User: A tryptophan sits on a strand of the target, Exonuclease SbcC from the Pseudomonas syringae group. How does this 70-residue minibinder meet it?

Target: MTKTRYTPEQWESYSAALRSMSVKTVELARAVLVEGKKPVALADETGEKKQVIYAAVQRVNAALANAGAQELIPVLVWVPAELEDQVRAIAQPYPQPQ

Starting binder: SPRSFLLVAIARRPDGELSISVYRVTDRRSLERARRRELRSMRRAGFSPAAVRRMAEEFDRAMREFDAAQ

Structure prediction before any mutation:
């Protein structure tokens, strides 16, 4: 069974973090991290040296780790229930969980 | 009289927008449901495993605070 690090949905959600990278780098990394292709097999398929594929995966992993490090620390706070209307008004323009 | 509180979760989504979620908590079960819903929502939105784990830790703290107030 091929191991993958990301689902296609997760990969699309990270597109902003990868925006500055070449199309080639992103597509090689996607083939490994989402499609689960082994780097050696991908090198044979694409004609790329396997070092190029490992470097693409490494660059993408580093970019995603850096984007995660720039995330705001999640916050969870208790609020008195009588403030519900005010809190929901503040939250209204933002996505809500299902 | 029954007490209820809001639990407000704030995180930056991978696309750069904020997520602000508001849960009404009346008992331990409603707190557990809020935890499950928030973590599932974060995973579906593509938050990193580290961010999801961090929010889970925040919910664990909130559970301890809830239990201590019993």
């Amino acid at each position: 069974m091929t191991k993958t690090r990301y689902t296609p949905e997760q990969w699309e959600s990270y597109s902003a973090a990868l925006r500055s990278m070449s199309v080639k780098t992103v597509e090689l990394a996607r083939a490994v991290l989402v499609e689960g292709k082994k780097p050696v097999a991908l090198a044979d398929e694409t004609g790329e040296k396997k070092q190029v594929i490992y470097a693409a995966v490494q660059r993408v992993n580093a970019a995603l780790a850096n984007a995660g490090a720039q995330e705001l620390i999640p916050v969870l706070v208790w609020v008195p229930a009588e403030l519900e209307d005010q809190v929901r008004a503040i939250a209204q323009p933002y996505p809500q969980p299902q | 009289s029954p007490r209820s509180f809001l639990l407000v979760a704030i995180a930056r989504r991978p696309d750069g927008e904020l997520s602000i979620s508001v849960y009404r908590v009346t008992d331990r079960r409603s707190l557990e449901r809020a935890r499950r819903r928030e973590l599932r929502s974060m995973r579906r939105a593509g938050f990193s495993p580290a961010a999801v784990r961090r929010m889970a830790e925040e919910f664990d703290r909130a559970m301890r605070e809830f239990d201590a107030a019993q």

Reply: The binder's first strand pairs with that target strand through backbone hydrogen bonds, and side chains from its sheet and helices surround the tryptophan, Trp78. Its second strand reaches the target's last helix and tail, around Tyr94 and Pro97. All structures and binding outcomes here are computed, not measured.

User: What do I20Y, S21F and E58W do to the starting binder?

Reply: This design is expected to be a weaker binder. Originally, binder Ile20 rests on target Ala91 and Tyr94, Ser21 on Pro97, and Glu58 on Leu76. Three large rings may crowd these spots, but no reliable pose emerges to show it.

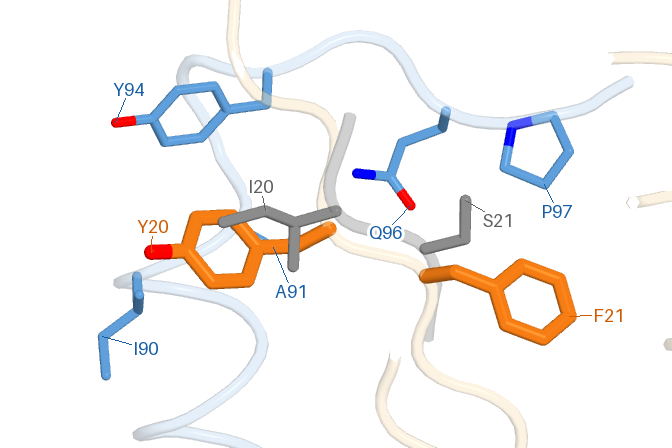
I20Y and S21F overlaid on the earlier pose near target Ala91, Tyr94 and Pro97, with old side chains gray, new ones orange and target residues blue. In every panel, a dashed line is a polar contact in that particular model; a bond that most other predictions lack is treated as absent in the text.

User: And I20Y paired with Y23W instead?

Reply: The predicted effect is negative, and the binder's placement is uncertain. Binder Tyr23 ordinarily lies against target Pro97. Both designs so far share I20Y, but neither isolates it.

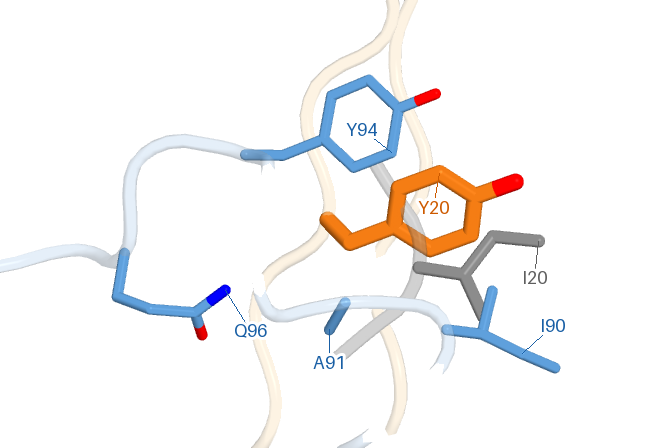
I20Y beside target Ile90, Ala91 and Tyr94.

User: How about L6Y, G46V and E65Q?

Reply: A weaker binder is expected, with no trustworthy pose. Binder Leu6 fits against target Val79, Glu84 and Val87, where tyrosine may be too bulky. Binder Glu65 hydrogen-bonds to target Trp78, while Gly46 has no consistent partner.

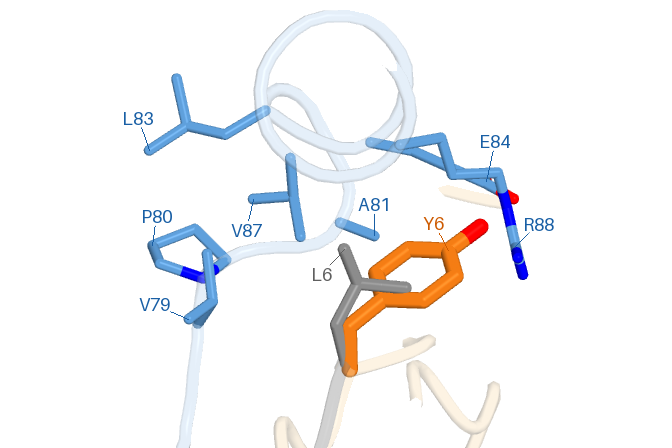
L6Y overlaid on the earlier pose near target Val79, Glu84 and Val87.

User: What about L7V, R12P and S21T?

Reply: The predicted effect is negative, and the docking is doubtful. Binder Leu7 spans target Leu76 and Trp78, which a shorter valine may not manage. Proline also removes a backbone hydrogen-bond donor at binder position 12, where arginine touches target Leu72.

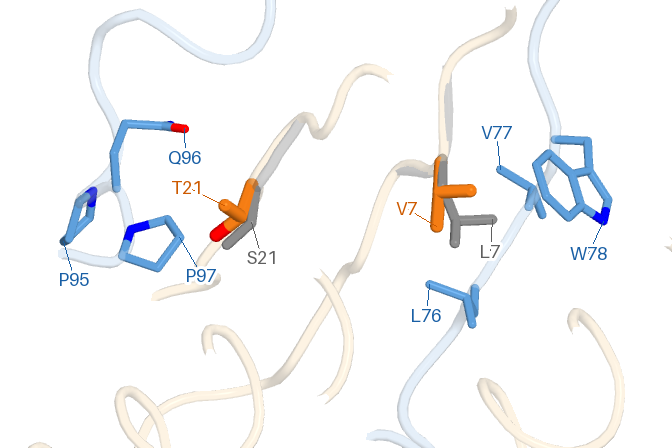
L7V and S21T overlaid on the earlier pose near target Leu76, Trp78 and Pro97.

User: Suppose the replacements are A9I and S21V?

Reply: Binding is predicted to weaken. Binder Ala9 only grazes target Val75 and Leu76, and Ser21 meets Pro97. Branched side chains generally suit strands, but without a dependable pose the result stays unexplained.

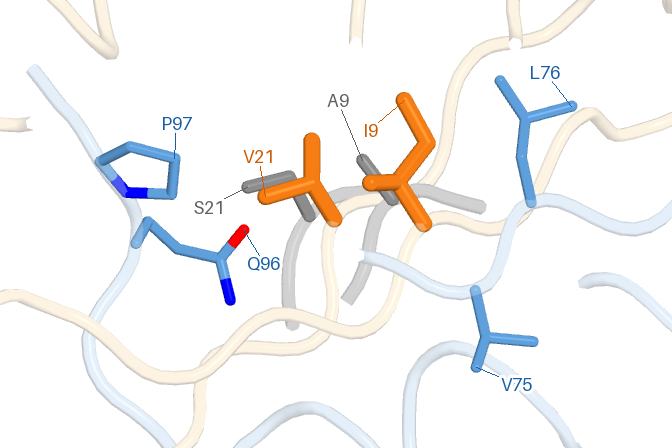
S21V and A9I with target Val75, Leu76 and Pro97.

User: What follows from R13N and E38D?

Reply: The design is expected to be a weaker binder, with an unsettled pose. Binder Arg13 and Glu38 merely brush target Pro95 and Pro97, so their contacts offer little explanation.

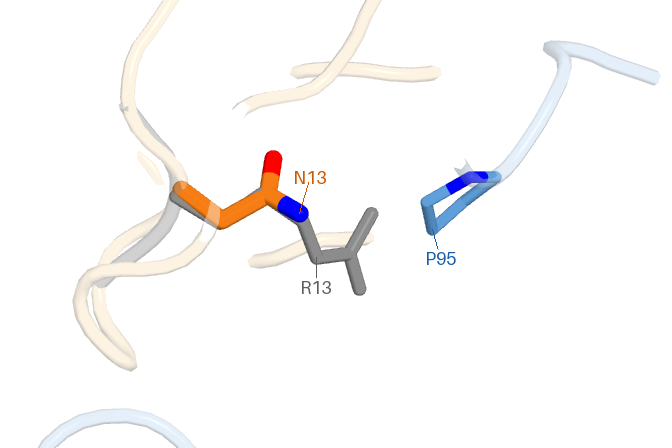
R13N overlaid on the earlier pose near target Pro95.

User: And I10K, S21D and Y23S?

Reply: The predicted effect is negative, again without a credible pose. Binder Ile10 pairs its backbone with target Val75, and Ser21 and Tyr23 contact Pro97. Charges and a lost ring may suit these nonpolar partners poorly.

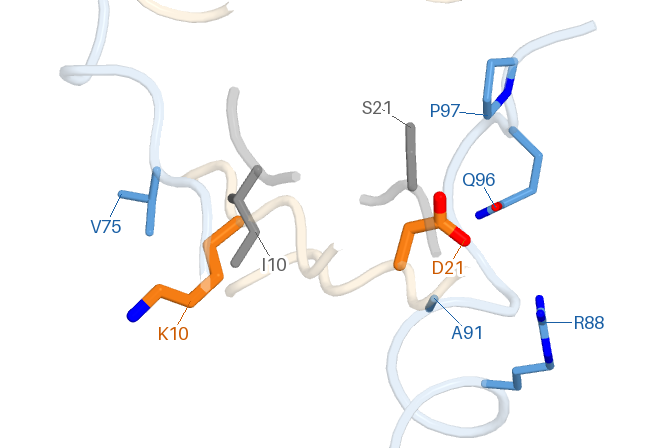
I10K and S21D overlaid on the earlier pose near target Val75, Ala91 and Pro97.

User: What happens with S19P and F47Y?

Reply: This design is expected to be a stronger binder and becomes the running best. Binder Pro19 settles against target Tyr94, whereas serine only skimmed Pro95. Binder Tyr47 reaches target Ala62, where phenylalanine had no lasting contact. Proline against an aromatic ring is often favorable, but the pose also shifts, and binder Arg12, Leu18 and Met55 each lose a contact, so credit is hard to assign.

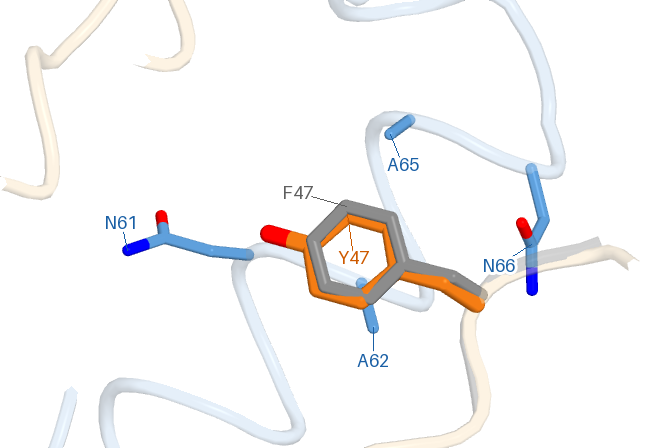
F47Y near target Ala62 and Asn66, with the old binder overlaid on the new pose.

User: Starting from that, what do F5Y and E17R do?

Reply: The predicted effect is negative. In the running best, binder Phe5 lightly touches target Trp78 through Ala81, and Glu17 grazes Tyr94. The new pose is too uncertain to implicate either replacement.

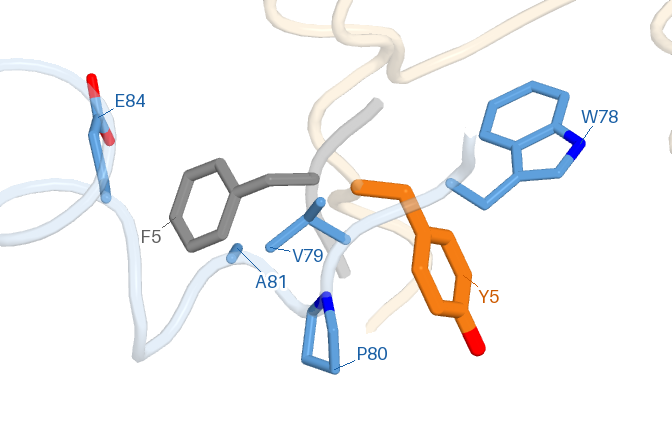
F5Y near target Trp78, Pro80 and Ala81.

User: How do R3F, E58M and E65F fare?

Reply: A weaker binder is expected, with no convincing placement. Binder Arg3 has no regular partner, Glu58 lies on target Pro74 and Leu76, and Glu65 hydrogen-bonds to Trp78. Phenylalanine cannot supply that bond, which may contribute.

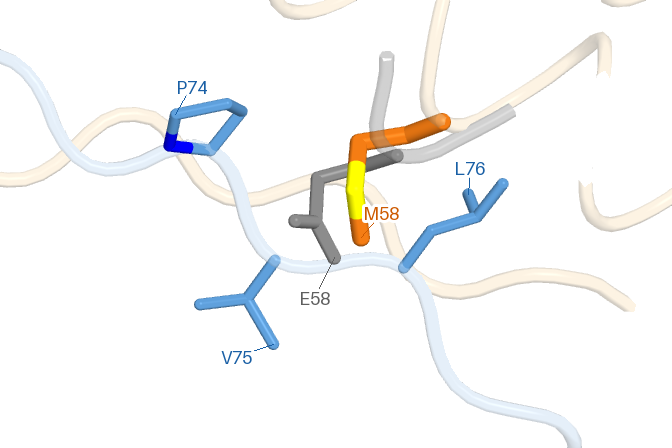
E58M beside target Pro74 and Leu76.

User: What about A51F and F59W?

Reply: The predicted effect is positive, and both enter the running best. Binder Ala51 reached only target Leu72, while Phe51 covers Leu72, Ile73 and Pro74, plausibly burying more nonpolar surface. Binder Trp59 keeps the contact with target Leu76, and the backbone of binder Glu17 gains a hydrogen bond to target Arg5.

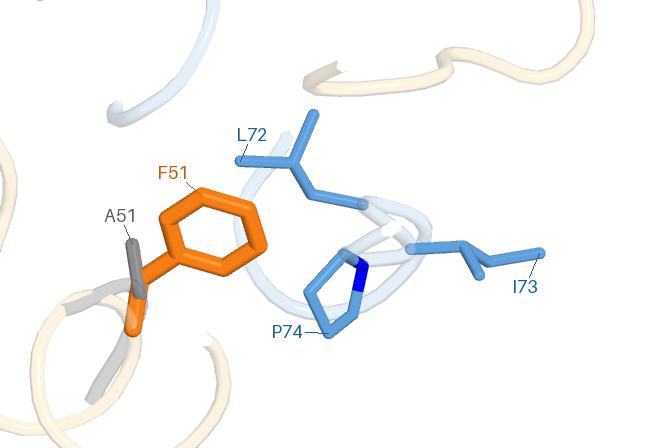
A51F with target Leu72, Ile73 and Pro74.

User: And P2L with E17R?

Reply: This is expected to be a weaker binder. Binder Leu2 newly touches target Trp78, and Arg17 hydrogen-bonds to Tyr94. However, binder Arg17 also brings a positive charge near target Arg5 and gives up the backbone bond to it, so repulsion may outweigh the gains. Binder Arg40 and Ser41 also lose contacts with the target's tail.

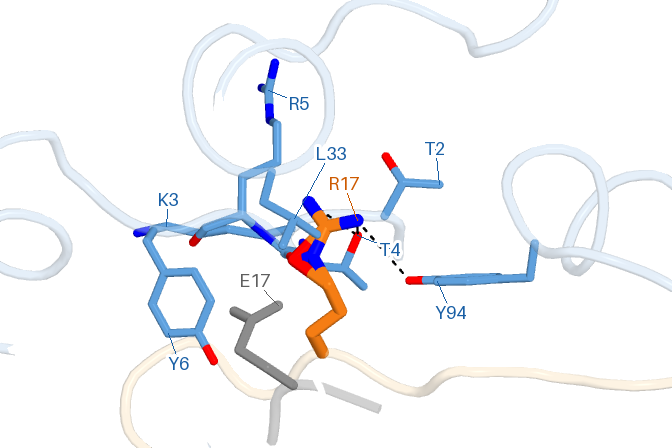
E17R near target Arg5 and Tyr94.

User: What do F5Y, A11V and R12V give?

Reply: A stronger binder is expected, making this the running best. Binder Val12 keeps the backbone bond to target Ile73 and adds side-chain packing there, as suits a strand-favoring, nonpolar residue. Binder Tyr5 stays on target Trp78, and Val11 only brushes Ile73. Binder Arg37 and Arg44 gain hydrogen bonds as Glu17 loses its backbone one, so no single replacement clearly earns the credit.

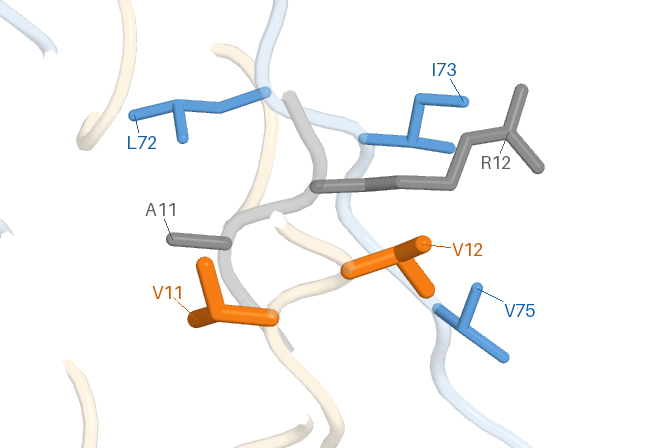
R12V and A11V with target Leu72, Ile73 and Val75.

User: How does E17Q with V22S compare?

Reply: The predicted effect is negative. Binder Glu17 by now has a salt bridge to target Arg5 and a hydrogen bond to Tyr94, and Gln17 keeps neither. Binder Val22 sits on target Val87 and Arg88, with a backbone bond to Gln96, whereas the small, polar serine holds no steady contact. Packing along the binder's first strand loosens too.

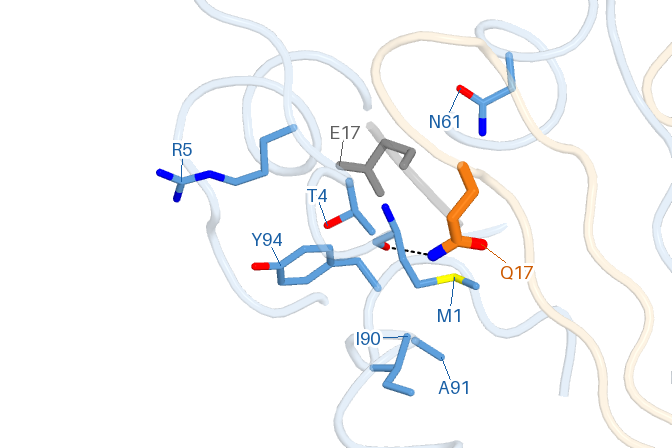
E17Q with target Arg5 and Tyr94.

User: What about A45E and Y47R?

Reply: This design is expected to be a much weaker binder. Binder Arg47 retains target Leu72 but loses Ala62, which the tyrosine also covered. Binder Glu45 lacks even alanine's faint contacts, and Arg44 and Gly46 lose backbone bonds to target Arg59 and Asn66. The ring may help seat this loop, though neither replacement is isolated.

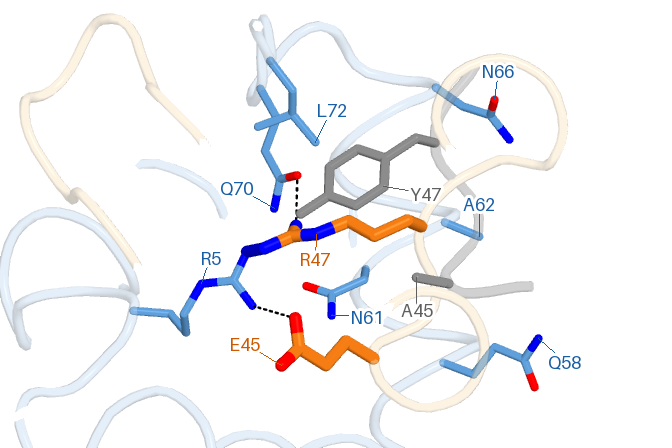
Y47R and A45E near target Ala62, Asn66 and Leu72.

User: And R37D with F51I?

Reply: Binding is predicted to be weaker. Binder Arg37 hydrogen-bonds to the backbone of target Gln98, which the short, acidic aspartate hardly reaches. Binder Ile51 touches target Ala65 instead of Leu72, Ile73 and Pro74, suggesting that it cannot cover the patch as a ring does.

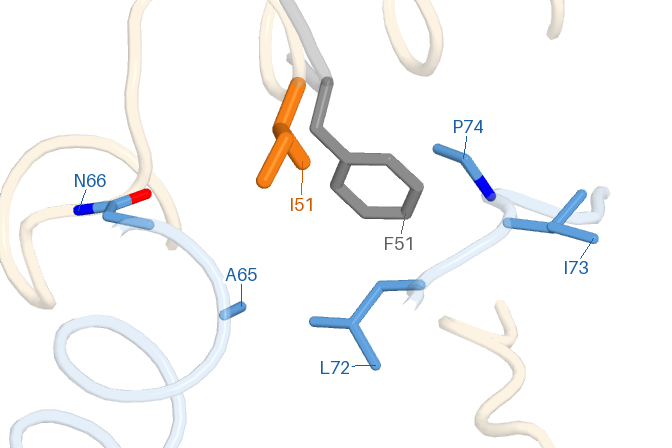
F51I with target Ala65, Leu72, Ile73 and Pro74.

User: What comes of S4D, E17D and A45E?

Reply: The predicted effect is strongly positive, and all three join the running best. Binder Asp4 forms a backbone bond with target Ala81, which serine only grazed, extending the strand pairing. Binder Asp17 keeps the hydrogen bond to target Tyr94 and packs against it, giving up the Arg5 salt bridge, which thus seems dispensable. The backbone of binder Glu45 takes over from Gly46 in bonding to target Asn66, and binder Arg13 gains bonds to target Ala62 and Asn66. A45E is evidently tolerated here, which casts suspicion on Y47R in the earlier pairing.

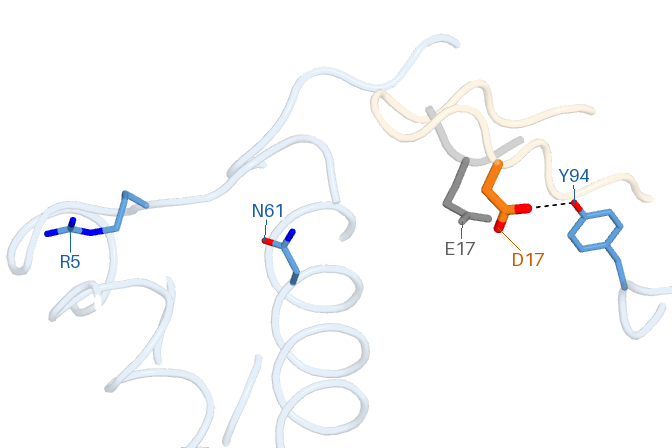
E17D near target Arg5, Asn61 and Tyr94.

User: How about Y5H and F51L?

Reply: A much weaker binder is expected. Binder His5 keeps tyrosine's contacts with target Trp78 and Pro80 and adds Val79, but neighboring Leu6 loses its packing on Val79 and Val87. Binder Leu51 and Val12 both let go of target Ile73. The smaller side chains may loosen both ends of the paired strand.

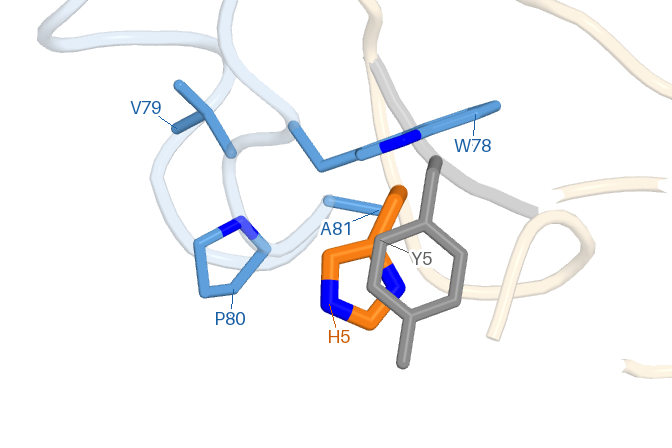
Y5H beside target Trp78, Val79 and Pro80.

User: And S48R with A62R?

Reply: The predicted effect is negative. Binder Arg48 simply repeats serine's contacts with target Asn66 and Ala67. Binder Arg62 keeps alanine's contact with target Trp78 and adds packing and a hydrogen bond at Leu76. Yet binder Val12, Arg13 and Glu58 each lose a contact, so the extra bulk may disturb the fit elsewhere.

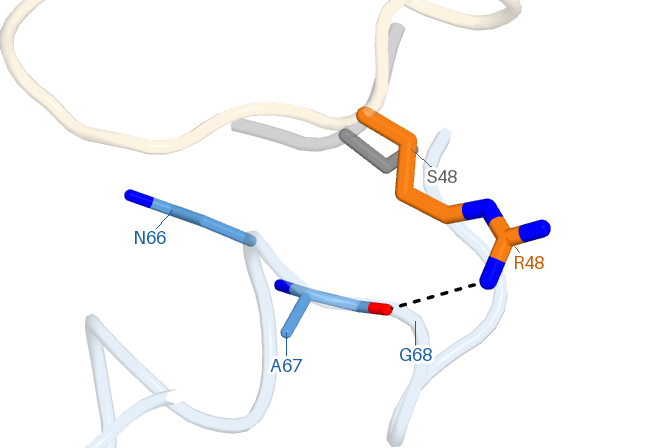
S48R near target Asn66, Ala67 and Gly68.

User: Which design is best overall?

Reply: The one carrying S4D, F5Y, A11V, R12V, E17D, S19P, A45E, F47Y, A51F and F59W. It is expected to be a much stronger binder than the start, and its modelled interface is confident.

Final binder: SPRDYLLVAIVVRPDGDLPISVYRVTDRRSLERARRRELRSMRREGYSPAFVRRMAEEWDRAMREFDAAQ

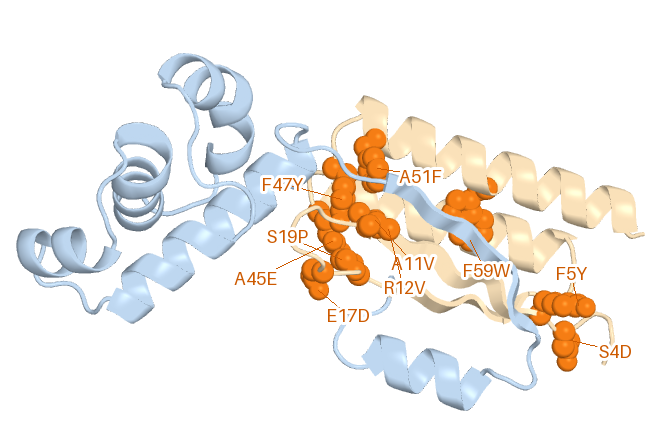
The whole final complex, target pale blue and binder pale orange, with side chains that differ from the start as orange spheres.

User: What does this target want from a binder?

Reply: The predictions favor a strand whose backbone, at binder positions 4, 6, 8, 10 and 12, pairs with the target from Ala81 back to Ile73. Nonpolar side chains flank it: binder Leu6, Val8 and Val22 on target Val87, and Leu7, Trp59 and Phe66 over Leu76 and Trp78. Binder Glu65 adds a hydrogen bond to that tryptophan.

They also favor large rings at binder positions 5, 47 and 51, facing target Trp78, Leu72 and the Ile73–Pro74 stretch. Around target Tyr94, the preferred binder has an acidic residue at 17, proline at 19 and isoleucine at 20, while its Arg37 reaches the target's tail.

The predictions disfavor positive charge at binder position 17, smaller side chains at 22 or 51, arginine at 47 and added bulk at 6, 20 or 21. These preferences are inferences, since every design combines replacements, and those for added bulk rest on uncertain poses.